# Fitting a minibinder to an archaeal YopX domain protein

The binder covers a patch of strands and loops on its target, an archaeal YopX protein domain-containing protein. Aromatic rings lie among charged side chains there, facing helices 2 and 3 of the 75-residue minibinder.

Target sequence: MNIIIKEIFKRSYDPVTEAVYNYTILAQVECGKQIEIFDYQGYNLRRYIGKKIKCLLFTWIKEDPPGFLLKGVYIGKYEKNEDWTQPEGESNLSNYYAIQTSDGIFLINKRSVEKYNLKNGKKVIFYTDRIDLFSWLPI

Starting binder: MPRKLSPEEKAIYRRLDRLLKRAADRPPDARASARSPETLARLNASFKAELRSYSLEQQRDFVERELPRLERFLR

Predicted structure:
Amino acid sequence: MNIIIKEIFKRSYDPVTEAVYNYTILAQVECGKQIEIFDYQGYNLRRYIGKKIKCLLFTWIKEDPPGFLLKGVYIGKYEKNEDWTQPEGESNLSNYYAIQTSDGIFLINKRSVEKYNLKNGKKVIFYTDRIDLFSWLPI
Amino acid sequence: MPRKLSPEEKAIYRRLDRLLKRAADRPPDARASARSPETLARLNASFKAELRSYSLEQQRDFVERELPRLERFLR
Repeated sequence: MNIIIKEIFKRSYDPVTEAVYNYTILAQVECGKQIEIFDYQGYNLRRYIGKKIKCLLFTWIKEDPPGFLLKGVYIGKYEKNEDWTQPEGESNLSNYYAIQTSDGIFLINKRSVEKYNLKNGKKVIFYTDRIDLFSWLPI
Repeated sequence: MPRKLSPEEKAIYRRLDRLLKRAADRPPDARASARSPETLARLNASFKAELRSYSLEQQRDFVERELPRLERFLR
């Protein structure tokens, strides 16, 4: 999906040495909504503040509120359609599954597919409390 | 509100403590100042606080994806 990066904050870091492990991104999605994205990889996209990027997002399913509400369709195993920046420690995107929303694709893990017995084409309406930046590309 | 740590949280805390002890016990080098006991203690406390907000599935994901990266970061 395409996002505009609005702000980036240090999340896990040492204020004395300024060593930063990861970041929080405030981003605007195409529909105009603002979302919080966890840069758990520590890509550090501060040079892209105010700019549009392509991103591949990952999330978890919550049964109950509170959280961000997502609506989409489970489409099965994720099939790579871009030359995404390789995430550190991730060897294969075939371990991930996709929910197609109006804003784009959200990745989920196999455990989520099994827990909710998701079948290809099933409508999914759920809450999430965390959205992770799995990978990205410049535009 | 003090809540007891789950067995899985205790196991993660123990792994963090071991990781940070190894980083602190390394021979001095050009990065030794970034690995000070005070720096490592602050990072440890930060990760433990975050883990308390995680679901069980997020705690498992932390062990699988974030801990190995943290170990490499501390090298």

All structures and binding effects here are computed estimates that experiments would have to confirm. Mutations are always in the binder, and each mutant is compared with the baseline, the best design so far.

## Helix 3 and its neighbors

Q: In the starting design, binder S46 grazes target S12, E64 has no steady partner, R65 bonds with target Y40, E90 and D132, and L70 rests on target Y21. How would you describe the impact of S46G, E64N, R65Q and L70T?

A: Strongly negative, the prediction says. No reliable pose emerges. Glycine may loosen helix 2 and threonine may cover the tyrosine poorly, but their effects cannot be separated from the others.

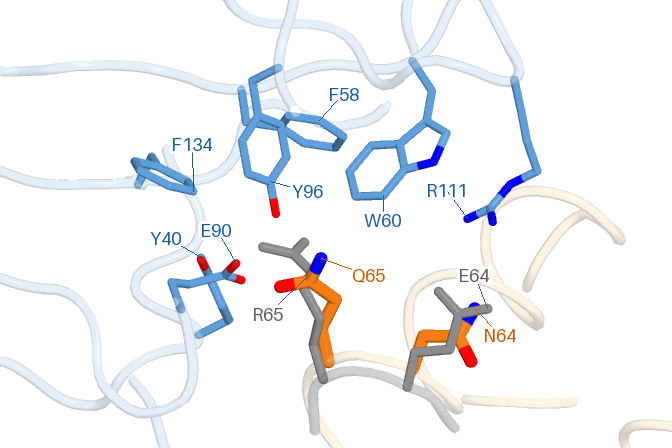
R65Q and E64N overlaid on the baseline pose near target Y40, E90 and R111, with old side chains gray, new ones orange and target residues blue. These views use one predicted model apiece and draw its polar contacts as dashes; the text counts only contacts that most of the models share.

Q: Binder L43 touches target Y13, Y54 brushes target F38 and R130, Q58 meets target W60 and D129, and E66 pairs with target R130. True or false: the L43F, Y54W, Q58F, E66R mutant would outperform the baseline.

A: False, it is expected to fall far short. Its placement is uncertain. Arginine could repel target R130, and the larger rings could crowd the interface.

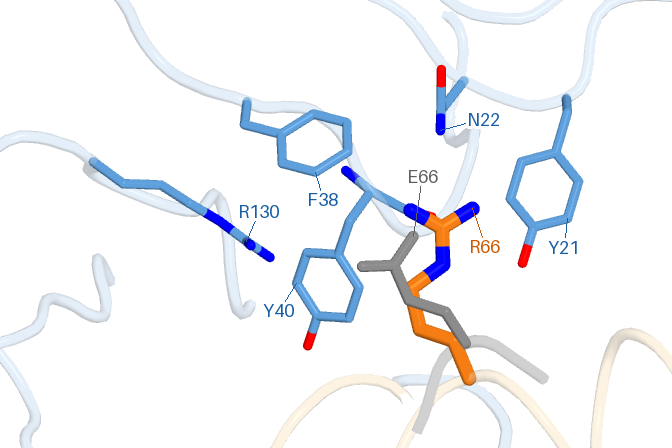
E66R overlaid on the baseline pose near target F38, Y40 and R130.

Q: Binder R65 lies against target Y40 and forms salt bridges with target E90 and D132, while R72 pairs with target E88. Is the R65K, R72Q mutant a stronger binder?

A: No, it is predicted to be far weaker, with no dependable pose. Glutamine removes the charge facing target E88, and lysine lacks arginine's broad hydrogen-bonding tip. Either could matter.

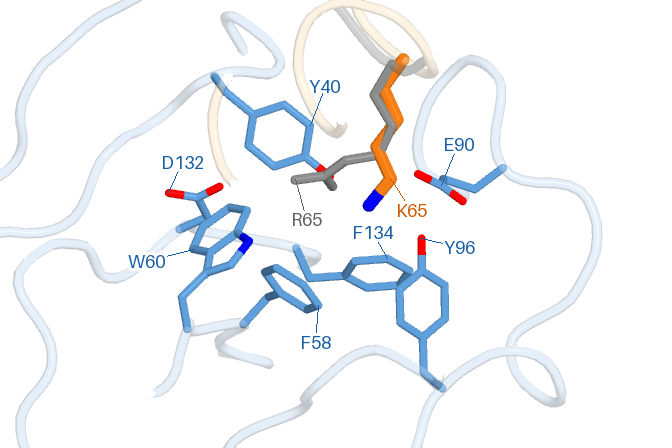
R65K overlaid on the baseline pose near target Y40, E90 and D132.

Q: Binder S36, in a loop, has no lasting contact. E66, on helix 3, has a salt bridge to target R130 and a backbone hydrogen bond with target Y21. S36T with E66Q: good idea or bad idea?

A: Good idea: predicted affinity rises, and this mutant becomes the baseline. Q66 settles against target F38 and Y40, T36 stays uninvolved, and binder F73 loses touch with target V20. A neutral amide may suit these aromatic surroundings better than a carboxylate, although S36T could contribute indirectly.

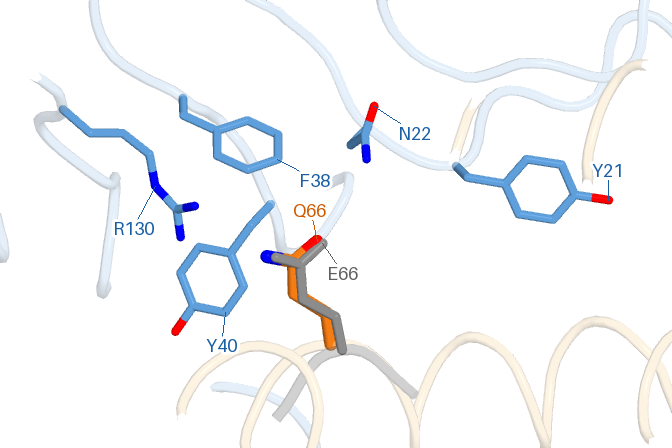
E66Q among target Y21, F38, Y40 and R130.

Q: Binder L20, on helix 1, makes no steady contact. R65 now touches target Y40, F58 and E90 and pairs with target D132, close to the like charge of target R130. What impact do L20F and R65Q have?

A: Negligible, by prediction, so neither is kept. Neither new residue holds the target steadily. Binder Q66 and R69 gain hydrogen bonds to target Y21, and F73 regains target V20. Meanwhile Q66 leaves target F38, and binder D61 loses both its salt bridge with target R130 and its unfavorable closeness to target D132. Gains and losses may cancel.

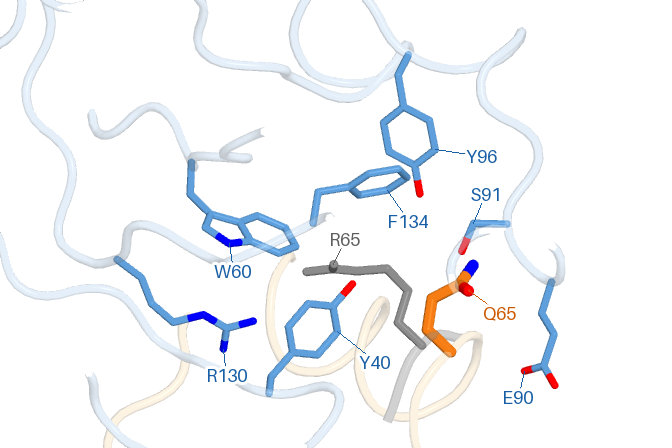
R65Q near target Y40, E90 and R130.

## Around target W60 and Y21

Q: Binder A34 touches target T17, and R42 skims target P15 and V16. Q58 leans on target W60 and hydrogen-bonds to target D129, while binder R60 sits near target R111. True or false: A34T, R42H, Q58K and R60K together would beat the baseline.

A: False, modelled binding is far poorer and the pose is unresolved. Lysine may not reproduce glutamine's fit at position 58, though the other mutations cloud that inference.

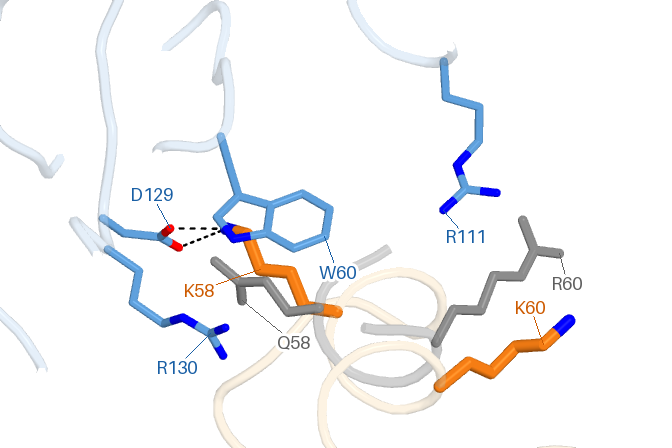
Q58K and R60K near target W60, R111 and D129.

Q: Binder E57 and Q58 both lie against target W60, and Q58 also bonds to target D129. Is the E57L, Q58E mutant a stronger binder?

A: No, it is computed to be much weaker and finds no clear placement. Glutamate at 58 would put a negative charge beside target D129, a plausible penalty, and leucine at 57 may add its own.

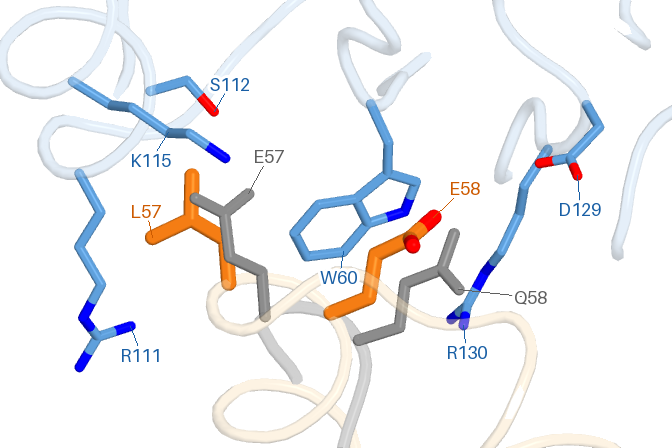
E57L and Q58E near target W60, D129 and R130.

Q: Binder R35 has no regular partner, L43 rests on target Y21, L74 just reaches that ring, and R72 pairs with target E88. R35K, L43V, R72Q and L74I: good idea or bad?

A: Bad idea; predicted binding drops sharply, leaving no trustworthy pose. R72Q again appears in a large loss, but never alone. Valine and isoleucine also branch near the backbone, which may suit these helices less than leucine does.

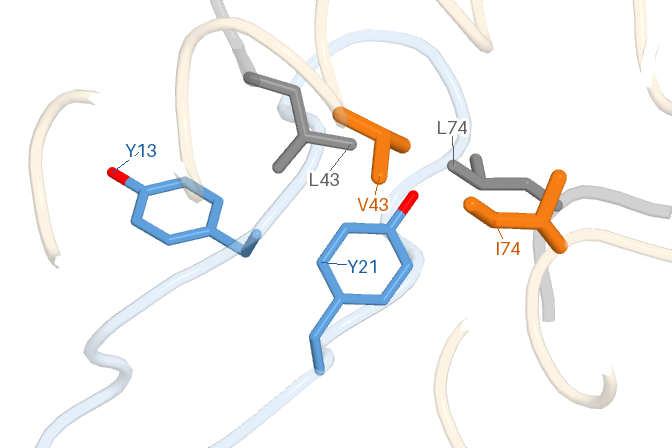
L43V and L74I beside target Y13 and Y21.

Q: Binder F47 sits against target S12 and Y21, and E57 against target W60. How would you describe the impact of F47L and E57V?

A: Very negative, in the model, with no settled pose. Valine may be too short to cover target W60, or leucine may have an unsuitable shape at 47.

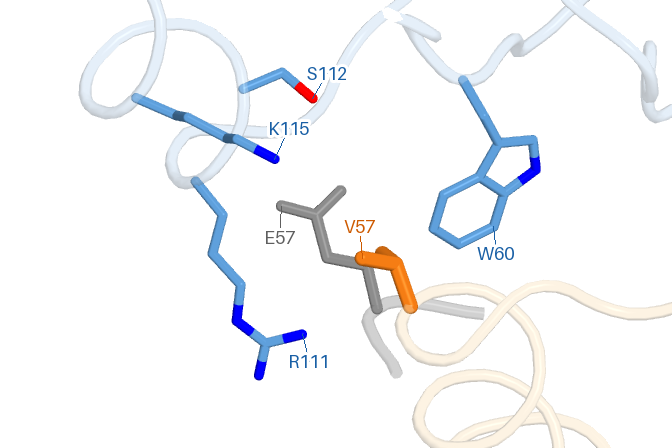
E57V near target W60, R111 and K115.

## Polar contacts along helices 2 and 3

Q: Binder E50 forms a salt bridge with target R11 and a hydrogen bond with target S12. R69 bonds to the backbone of target Y21 and Q41 and touches target E88. True or false: E50R with R69K would outperform the baseline.

A: False, it is predicted to underperform badly, and its contacts are uncertain. Reversing the charge opposite target R11 probably turns attraction into repulsion, while lysine may not span arginine's backbone partners.

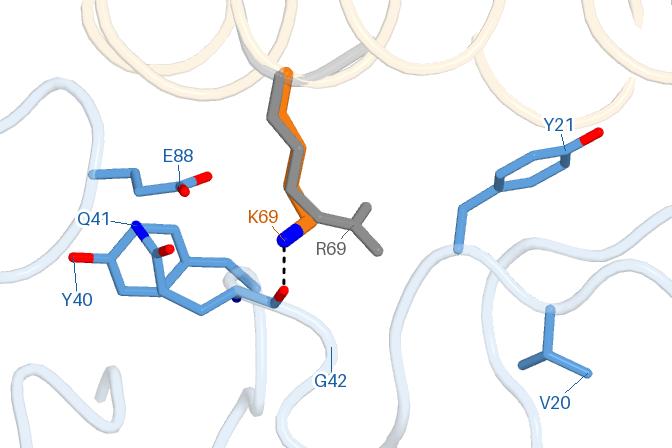
R69K near target Y21, Q41 and E88.

Q: Binder S46 lightly meets target R11 and S12, which E50 bonds to. R60 neighbors target R111, and Q66 lies on target F38 and Y40. Do S46N, E50I, R60K and Q66N make a stronger binder?

A: No, a far weaker one is expected, with no convincing pose. Isoleucine cannot form the salt bridge to target R11, and the shorter asparagine may fail to reach the rings.

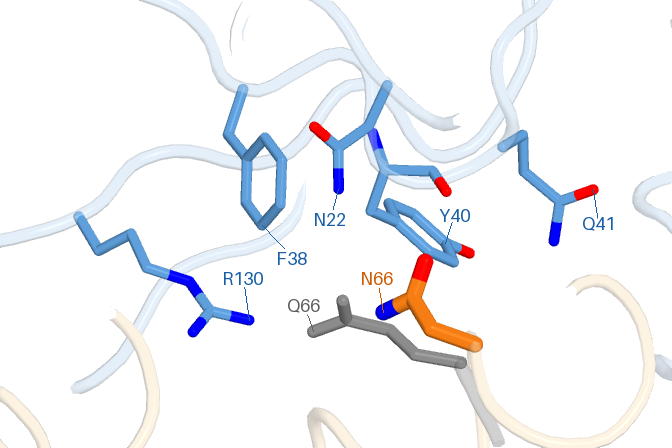
Q66N overlaid on the baseline pose near target F38, Y40 and R130.

Q: Binder Q58 contacts target W60 and D129, while R60 faces the like charge of target R111. Q58M with R60V: good idea or bad?

A: Bad idea; computed binding falls steeply and the pose becomes unreliable. Any relief from repulsion is apparently outweighed. Methionine cannot replace the amide's hydrogen bond to target D129, and every replacement of Q58 so far accompanies a large loss.

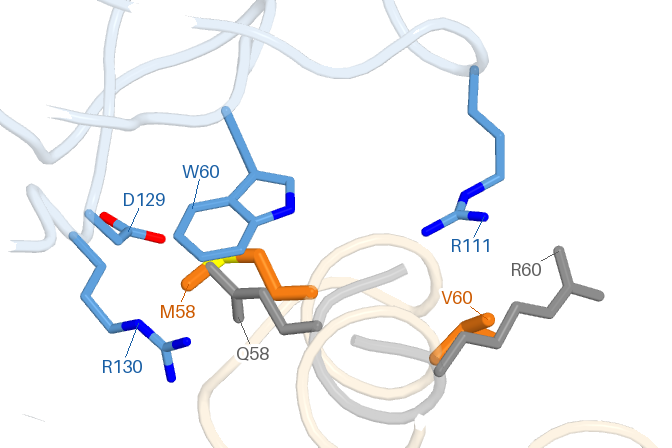
Q58M and R60V near target W60, R111 and D129.

Q: Binder E50 holds target R11 and S12, and E57 touches target W60. What is the impact of E50R and E57M?

A: Heavily negative, as modelled, with no clear binding geometry. E50R now fares poorly with a different companion, which strengthens the case for repulsion from target R11 without clearing E57M.

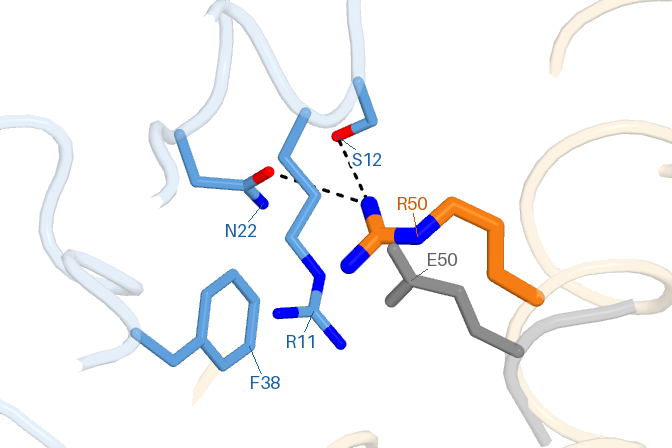
E50R near target R11, S12 and F38.

Q: Binder Y54 grazes target F38 and R130, E57 meets target W60, R69 grips the backbone of target Y21 and Q41, and R72 pairs with target E88. True or false: the Y54R, E57D, R69K, R72K mutant would beat the baseline.

A: False, it is expected to underperform, though less severely than the earlier losing mutants. Its pose is also uncertain. Keeping the charges at 57, 69 and 72 may soften the loss, while altered reach or a new positive charge near target R130 may cause it.

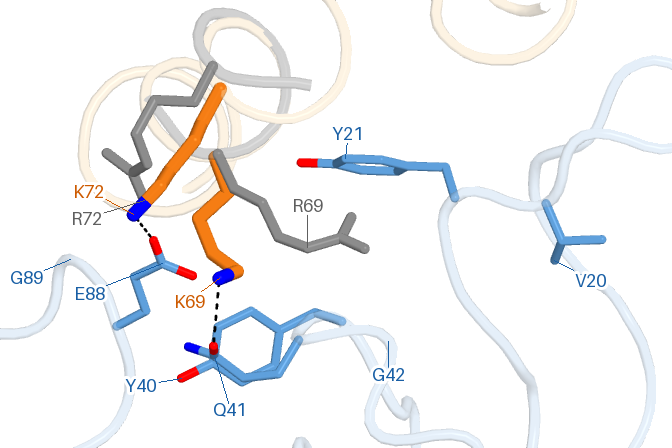
R69K and R72K near target Y21, Q41 and E88.

## Around target Y40 and E90

Q: Binder E50 bonds to target R11 and S12, and R65 to target Y40 and D132. Is the E50Q, R65I mutant a stronger binder?

A: No, it is predicted to be much weaker, and no firm pose appears. Because R65 was replaced without cost in the L20F, R65Q mutant, suspicion falls on the lost charge at 50. However, isoleucine may fit poorly where glutamine is tolerated.

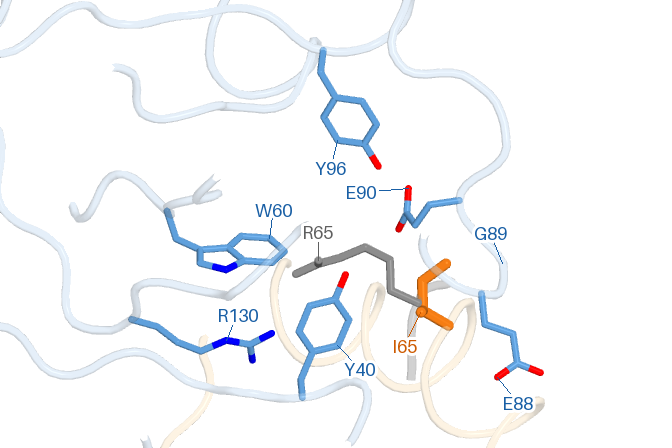
R65I near target Y40, W60 and E90.

Q: Binder L20 and R35 lack steady contacts, F47 rests on target S12 and Y21, and R65 engages target Y40, F58, E90 and D132. L20F, R35F, F47I and R65Q: good idea or bad?

A: Good idea: predicted affinity rises greatly, and this becomes the baseline. F35 reaches target A19, I47 stays on target Y21, Q65 hydrogen-bonds to target S91, and F20 remains uninvolved. Along helix 2, binder R42, L43 and S46 gain contact with target D14, A19 and S12, respectively. Binder E50 loses its bond to target S12, and D61 its charge interactions with target R130 and D132.

L20F with R65Q only tied before, so the gain points to R35F, F47I or both, at least in this combination. The new ring may anchor the loop while the smaller isoleucine lets helix 2 sit closer. The contacts do not explain the contrast with F47L, which came with E57V.

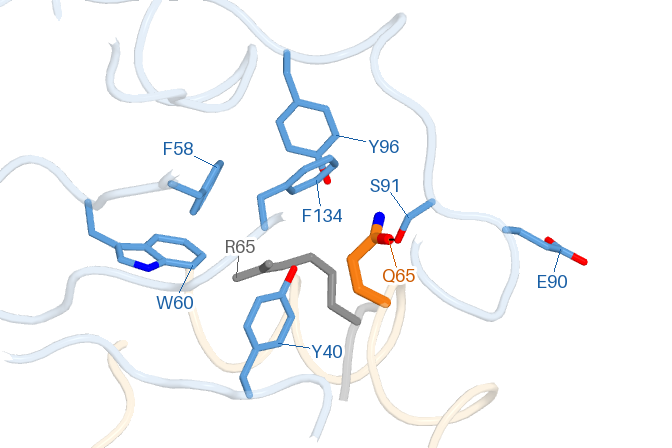
R65Q near target Y40, E90 and S91.

## The whole interface

The best design is this last mutant, predicted to bind far better than the start, with a confidently modelled interface. It carries L20F, R35F, S36T, F47I, R65Q and E66Q.

Final binder: MPRKLSPEEKAIYRRLDRLFKRAADRPPDARASAFTPETLARLNASIKAELRSYSLEQQRDFVEQQLPRLERFLR

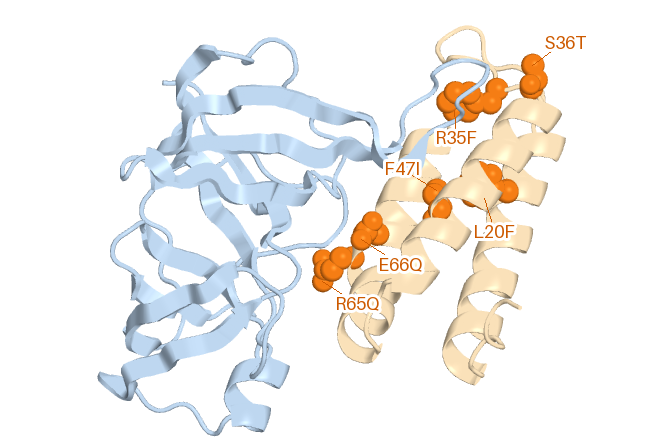
The final complex, with the target pale blue, the binder pale orange and side chains that differ from the start as orange spheres.

The predictions favor nonpolar cover for target Y13, A19, V20 and Y21, supplied by binder F35, L43, I47, L70 and F73. Along helix 2, they favor an acid at 50 opposite target R11, threonine at 39 and arginine at 42 for target D14, and a small hydroxyl at 46 for the backbone of target Y13.

On helix 3, they favor binder E57, Q58 and D61 around target W60, with the amide at 58 bonding to target D129. Binder E64 pairs with target R111, and R69 rests on target Q41. Neutral glutamine suits position 66 beside target Y40 and can stand in for arginine at 65.

The predictions argue against removing or reversing the charge at 50, replacing E57 or Q58, putting arginine or asparagine at 66, and giving up the arginines at 69 and 72. Each of these warnings is an inference from mutants that carry several mutations at once.